Researcher: The target is mitochondrial thioredoxin from Amniota: MAQRLLLRRFLTSVISRKPPQGVWASLTSTSLQTPPYNAGGLTGTPSPARTFHTTRVCSTTFNVQDGPDFQDRVVNSETPVVVDFHAQWCGPCKILGPRLEKMVAKQHGKVVMAKVDIDDHTDLAIEYEVSAVPTVLAIKNGDVVDKFVGIKDEDQLEAFLKKLIG

The starting design is this minibinder: SVELLEEMFEVLLAAFDLLRRGADPERVIRAVMREARRELGPGEYRGFKRQLREARRRMPPGDPAHQLMLRLLVRARRWIRRARAAQ

Backbone model:
Amino acid sequence: MAQRLLLRRFLTSVISRKPPQGVWASLTSTSLQTPPYNAGGLTGTPSPARTFHTTRVCSTTFNVQDGPDFQDRVVNSETPVVVDFHAQWCGPCKILGPRLEKMVAKQHGKVVMAKVDIDDHTDLAIEYEVSAVPTVLAIKNGDVVDKFVGIKDEDQLEAFLKKLIG
Amino acid sequence: SVELLEEMFEVLLAAFDLLRRGADPERVIRAVMREARRELGPGEYRGFKRQLREARRRMPPGDPAHQLMLRLLVRARRWIRRARAAQ
Repeated sequence: MAQRLLLRRFLTSVISRKPPQGVWASLTSTSLQTPPYNAGGLTGTPSPARTFHTTRVCSTTFNVQDGPDFQDRVVNSETPVVVDFHAQWCGPCKILGPRLEKMVAKQHGKVVMAKVDIDDHTDLAIEYEVSAVPTVLAIKNGDVVDKFVGIKDEDQLEAFLKKLIG
Repeated sequence: SVELLEEMFEVLLAAFDLLRRGADPERVIRAVMREARRELGPGEYRGFKRQLREARRRMPPGDPAHQLMLRLLVRARRWIRRARAAQ
């Protein structure tokens, strides 16, 4: 069924009272996702790197690009993955993210960190029932095996990672 | 109906995006509630209001409206799943 009636009426009621210029046109195209993931995923089909050439093999942290990227690099990962759900409007996320990244780097590739911006990937947040940020999931063999919400200090993160790695 | 609940879910997604783009949180939430009141039956509307109240009650102090909408989206998805199961 077309969902246009309720959505149109909602948008009209919010925008018509005091619309910022341009918001209306933007919302009618693809308001629920950021533009563009490169075609071909990360399979080595060359797409020009966005701003610089990263060495993927050396990185223990990456930003999820889309659903297939999450499936390949998180769900199907042979290495345990910590998934950091975050957002730009989330102050504590800005403390937790770098801290977790540092602790993951100390594990010498025994765990990797996937960063999910929920503003870009709201569907993933909803699918994994992430109702607050920051939320960190531990995924091993495609299964969520542990989770926490909110900020943690380094000792708590070390314990979390040690439990995940074994 | 399930279809109507799914349409309301799309409204919640649009509301979340508007908040990300800087729309006034109170105006966005008020518009969401107005659509819910207009389109949902009395029982469905009461359920929707309960979800909003629960989401607000669980918010840490100082959380932005984005956090409230995220909680609502997750709870609404659960509600739709239960409604589908009950047919």

Modeller: All the structures and outcomes here are computed, so they are plausible predictions that no experiment has checked.

Researcher: What does L4->Y + V74->L do to the binder?

Modeller: The modelled interface deteriorates. In the binder's first helix, L4 only grazes target L6, and tyrosine makes no lasting contact. In the fourth helix, leucine meets the same target residues as V74, E129 and S131. Binder D17 and R21 also lose hold of target L27 and S26. Either swap could be responsible, and the starting design remains the current lead.

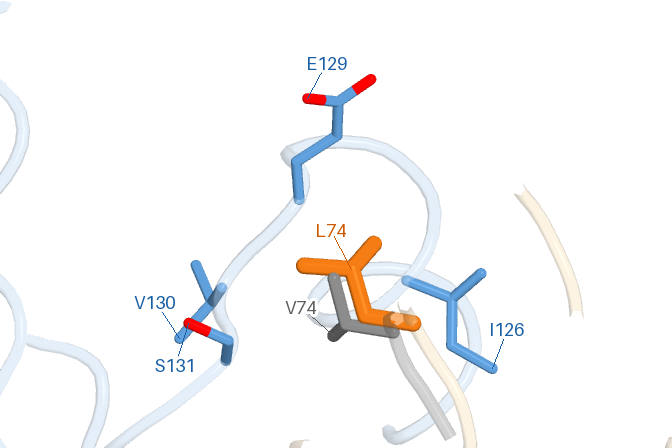
V74->L near target I126, E129, V130 and S131, with the old side chain gray, the new one orange and target residues blue. In every panel, a dashed line is a polar contact in that particular model; the description keeps to bonds found in a majority of the models.

Researcher: How about L18->S + L73->Q?

Modeller: That candidate is computed to be highly unfavorable, with no reliable binding arrangement. Binder L18, in the first helix, lies against target F10, V14 and L27, while L73, in the fourth, rests on target I126. Making both polar probably weakens two separate hydrophobic patches. The current lead stands.

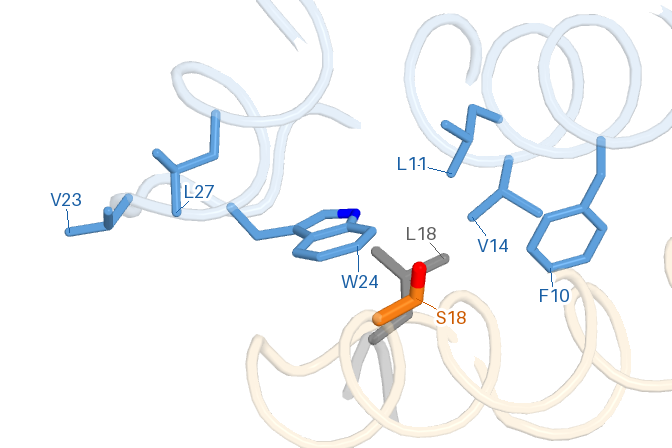
L18->S beside target F10, V14 and L27.

Researcher: And E6->T + D17->S, both in the first helix?

Modeller: These are predicted to be harmless, though without benefit, so neither is kept. Binder position 6 has no stable target contact either way. Serine gives up the contact between D17 and target L27, which suggests that it is dispensable. Elsewhere, binder R20 gains a hydrogen bond to the backbone of target D119, while R21 loses its bond to target S26.

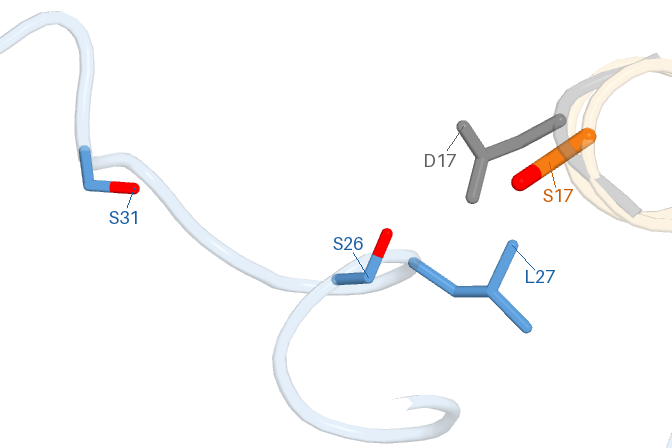
D17->S near target S26, L27 and S31.

Researcher: What happens with D17->N + R34->T?

Modeller: The pair is computed to be unfavorable and is dropped. Asparagine also lets go of target L27, and threonine, in the binder's second helix, loses the hydrogen bond from R34 to target S13. Since serine was tolerated at 17, the missing hydrogen bond is the likelier cause, although neither swap appears alone.

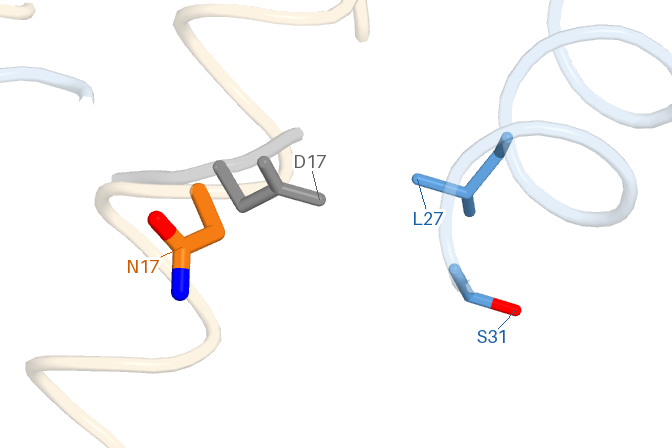
D17->N near target L27 and S31.

Researcher: What do you make of E10->R + Q51->E?

Modeller: The modelled interface improves, and this candidate becomes the current lead. Binder position 10 just brushes target L7 with either side chain, and position 51, in the third helix, stays clear of the target. Nearby, binder E7 gains a hydrogen bond to the backbone of target L7, but the swapped residues' own contacts don't explain the gain.

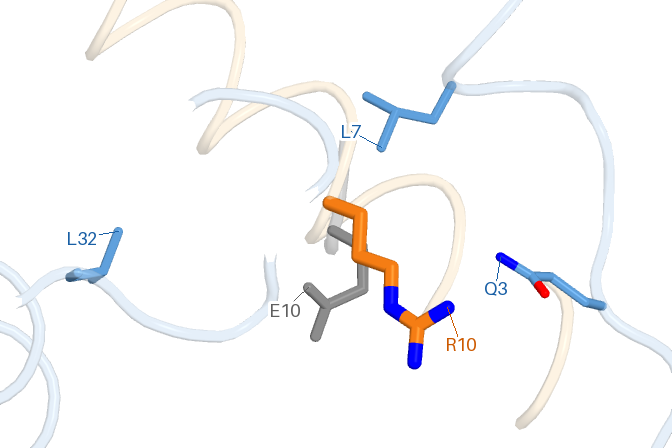
E10->R near target Q3, L7 and L32.

Researcher: Where does R38->E + P60->L take it?

Modeller: The swaps are predicted to be helpful, and both carry forward. R38, in the binder's second helix, puts a positive charge beside target R9. Glutamate plausibly relieves that repulsion, though it forms no steady contact in this candidate. Position 60 is in a binder loop and makes no lasting target contact, but a contribution from it can't be excluded.

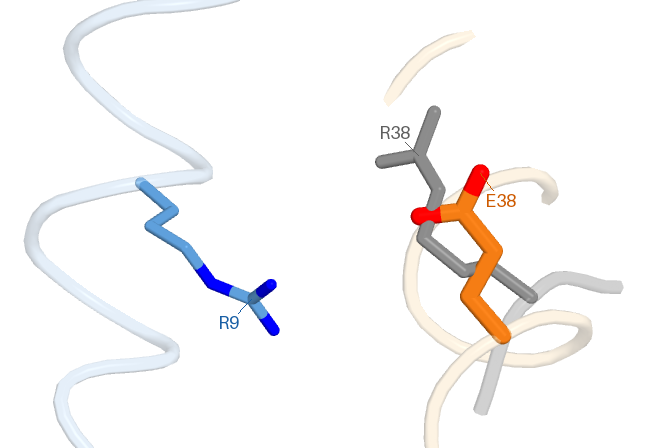
R38->E beside target R9.

Researcher: What about F9->G + P64->D?

Modeller: The modelled interface deteriorates sharply, so the current lead is unchanged. Glycine removes the binder ring that leans on target I126, and its flexibility may also loosen the first helix. In the binder's loop, P64 sits against target W89, which aspartate hardly reaches. Both swaps strip nonpolar surface from hydrophobic partners, a likely reason for the decline.

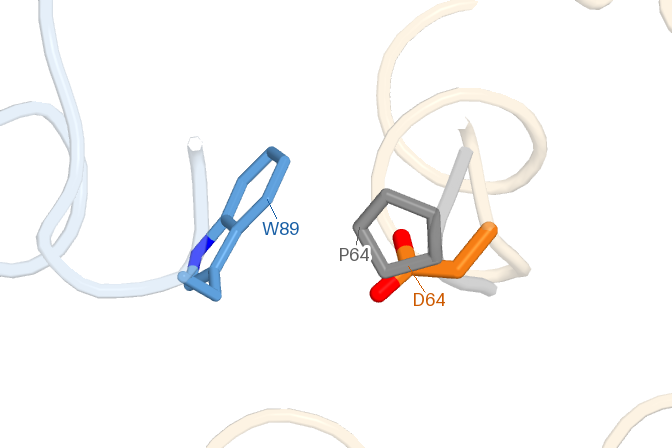
P64->D beside target W89.

Researcher: How does M59->F + H66->P fare?

Modeller: It is computed to be favorable and takes over as the current lead. Binder loop position 59 has no regular target partner before or after. At the start of the fourth helix, proline keeps the contact H66 makes with target W89. Binder Q67 regains contact with W89 while losing a hydrogen bond to the backbone of target S131, and L70 reaches target V130. Proline suits both a helix's first turn and an aromatic neighbor, which may help, but the credit belongs to the pair.

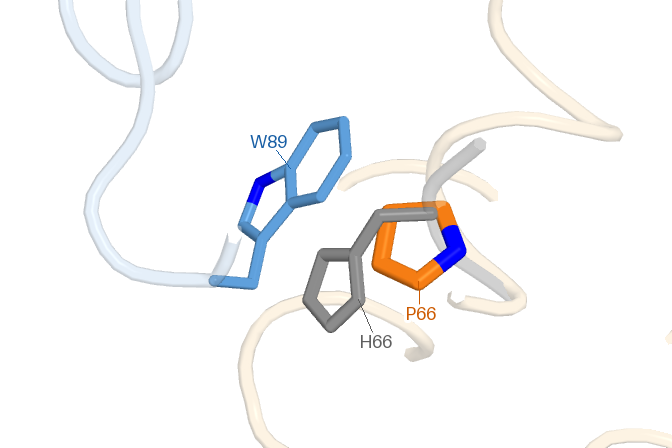
H66->P beside target W89.

Researcher: And R71->S + V74->A, in the fourth helix?

Modeller: They are predicted to be very harmful, and neither stays. Binder R71 lies along target S131, where serine makes only a glancing contact. Alanine keeps the contact of V74 with S131 but loses target E129, and binder L70 slips off target V130. The shorter side chains probably leave this target loop poorly covered.

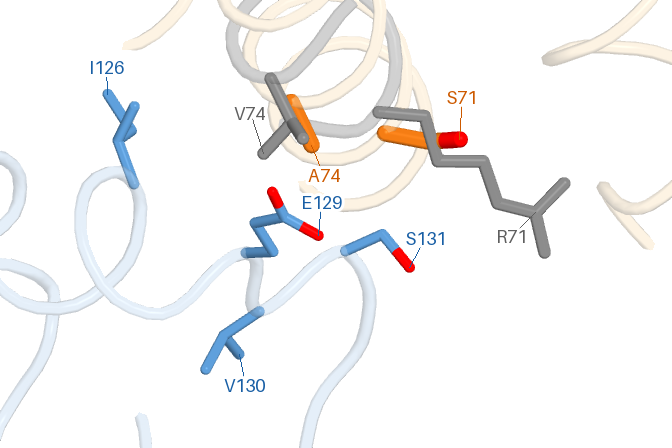
V74->A and R71->S near target E129, V130 and S131.

Researcher: What comes of L13->F + L70->F?

Modeller: The pair is computed to be strongly unfavorable, and no dependable complex emerges. Binder L13 lightly touches target T122 and I126, while L70 nestles against target V130, S131 and A132. Phenylalanine preserves the hydrophobic character, so excess bulk at one or both sites is the likely trouble. The current lead holds.

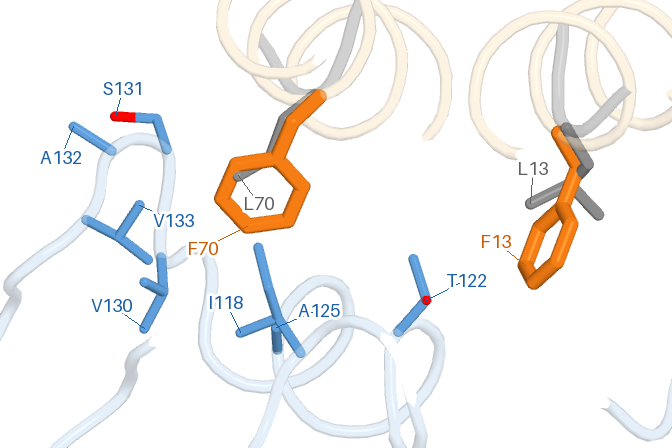
L70->F and L13->F near target T122, V130, S131 and A132.

Researcher: What about E38->Y + V74->Y?

Modeller: The modelled interface deteriorates badly, and both swaps are discarded. In the current lead, binder E38 now forms a salt bridge with target R9, which tyrosine trades for a faint touch. Y74 still meets target E129 and S131, but binder L70 loses target V130. Lost charge pairing and crowding could both contribute. Leucine, alanine and tyrosine at 74 each accompany a decline, hinting that valine's size fits best, though each comes with another swap.

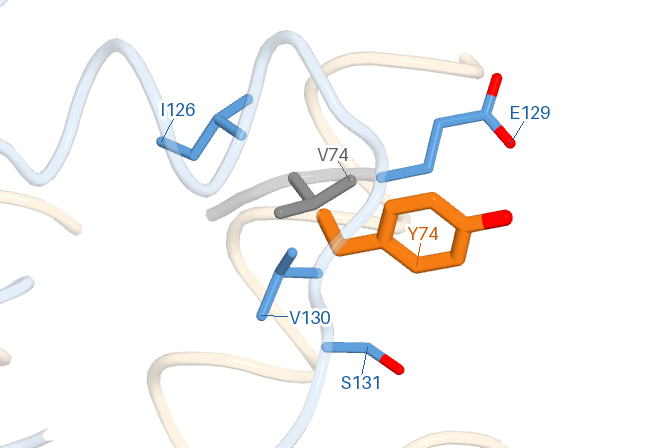
V74->Y near target I126, E129, V130 and S131.

Researcher: How does the binder respond to P66->S + L70->T?

Modeller: This is predicted to be severely harmful, leaving the binder without a trustworthy placement. The swaps put small polar groups where binder P66 meets target W89 and L70 meets target V130, S131 and A132. With both a larger and a smaller residue at 70 accompanying such a collapse, leucine's shape may matter, although neither is isolated. The current lead remains.

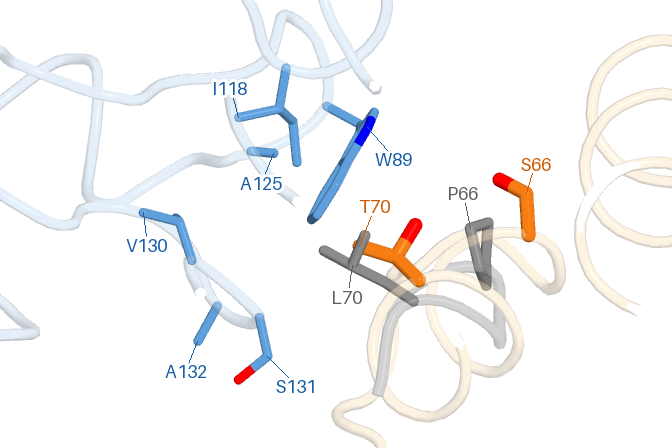
L70->T and P66->S near target W89, V130, S131 and A132.

Researcher: And V11->L + E35->R?

Modeller: That candidate is computed to be unfavorable and is set aside. Binder V11 fits against target L6, L7 and F10, while E35, in the second helix, touches target L6 and F10 and forms a salt bridge with R9. The binder now sits differently, and neither new residue holds a contact. Arginine would be expected to repel target R9, and the larger leucine may add to the displacement.

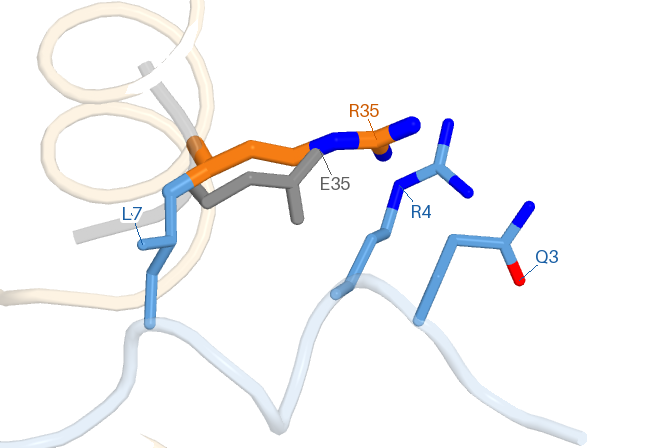
E35->R near target Q3, R4 and L7, with the old binder superimposed on the new pose.

Researcher: What does E6->L + R27->M change?

Modeller: The modelled interface is about as good as before, so the current lead stays. Binder position 6 again has no lasting partner. In the second helix, R27 donates a hydrogen bond to the backbone of target V14, whereas methionine lies against target R17 and K18. Those contacts may offset the lost bond, although binder R30 also comes near the like charge of target R17.

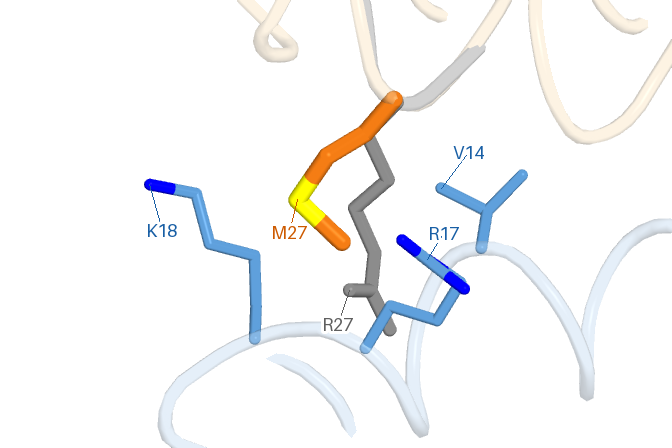
R27->M near target V14, R17 and K18, with the old binder superimposed on the new pose.

Researcher: And L18->Y + A31->L?

Modeller: They are predicted to be harmless but no better, and are not adopted. Tyrosine keeps the contact of binder L18 with target V14 but loses F10. Leucine at 31, in the second helix, retains target F10 and extends to S13 and V14, perhaps compensating. Tyrosine, unlike the earlier serine, preserves a broad nonpolar surface at 18.

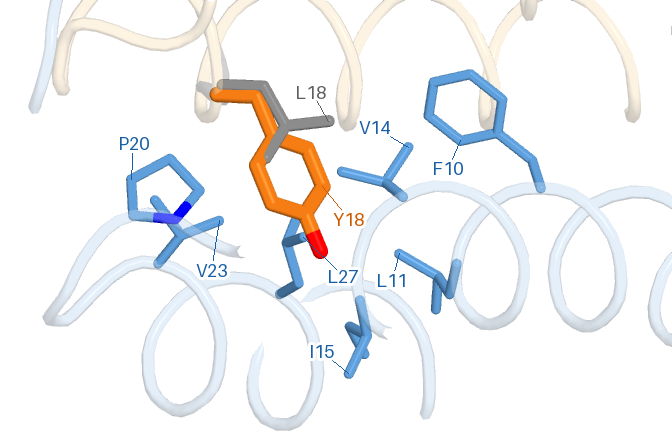
L18->Y near target F10, V14 and L27.

Researcher: Which design is best overall?

Modeller: The one carrying E10->R + Q51->E + R38->E + P60->L + M59->F + H66->P, whose interface is confidently modelled and computed to be far more favorable than the starting one: SVELLEEMFRVLLAAFDLLRRGADPERVIRAVMREAREELGPGEYRGFKRELREARRRFLPGDPAPQLMLRLLVRARRWIRRARAAQ

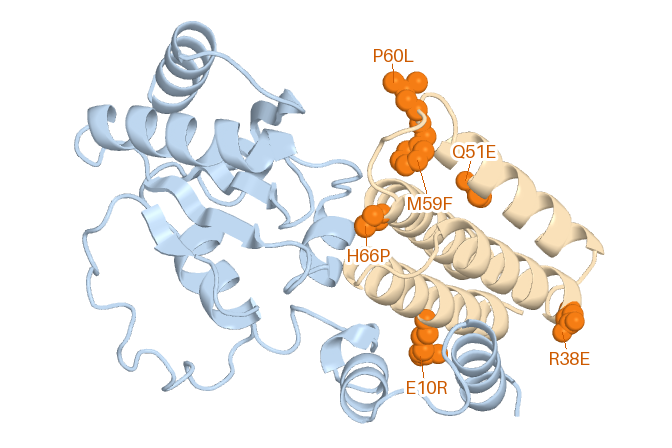
The whole final complex, with the target pale blue, the binder pale orange and side chains that differ from the start as orange spheres.

Researcher: What does this target want from a binder?

Modeller: The predictions favor nonpolar cover for target L6, F10 and V14, supplied by binder V11, A14, A15, L18, A31 and V32, with some room for variation at 18 and 31. Beside target R9 they favor acidic residues, namely binder E35, E38 and E39.

On the target's other patch, they favor binder F16, P64 and P66 against W89, and hydrophobic F9 and L73 against I126. The target loop from E129 to A132 appears to prefer leucine at binder position 70, valine at 74 and a long side chain at 71, with binder R78 balancing the charge of E129.

Because the swaps come in pairs, these individual preferences are inferences. The predictions argue against positive charge near target R9, small or polar replacements at the hydrophobic contacts, and either enlarging or shrinking binder L70 and V74.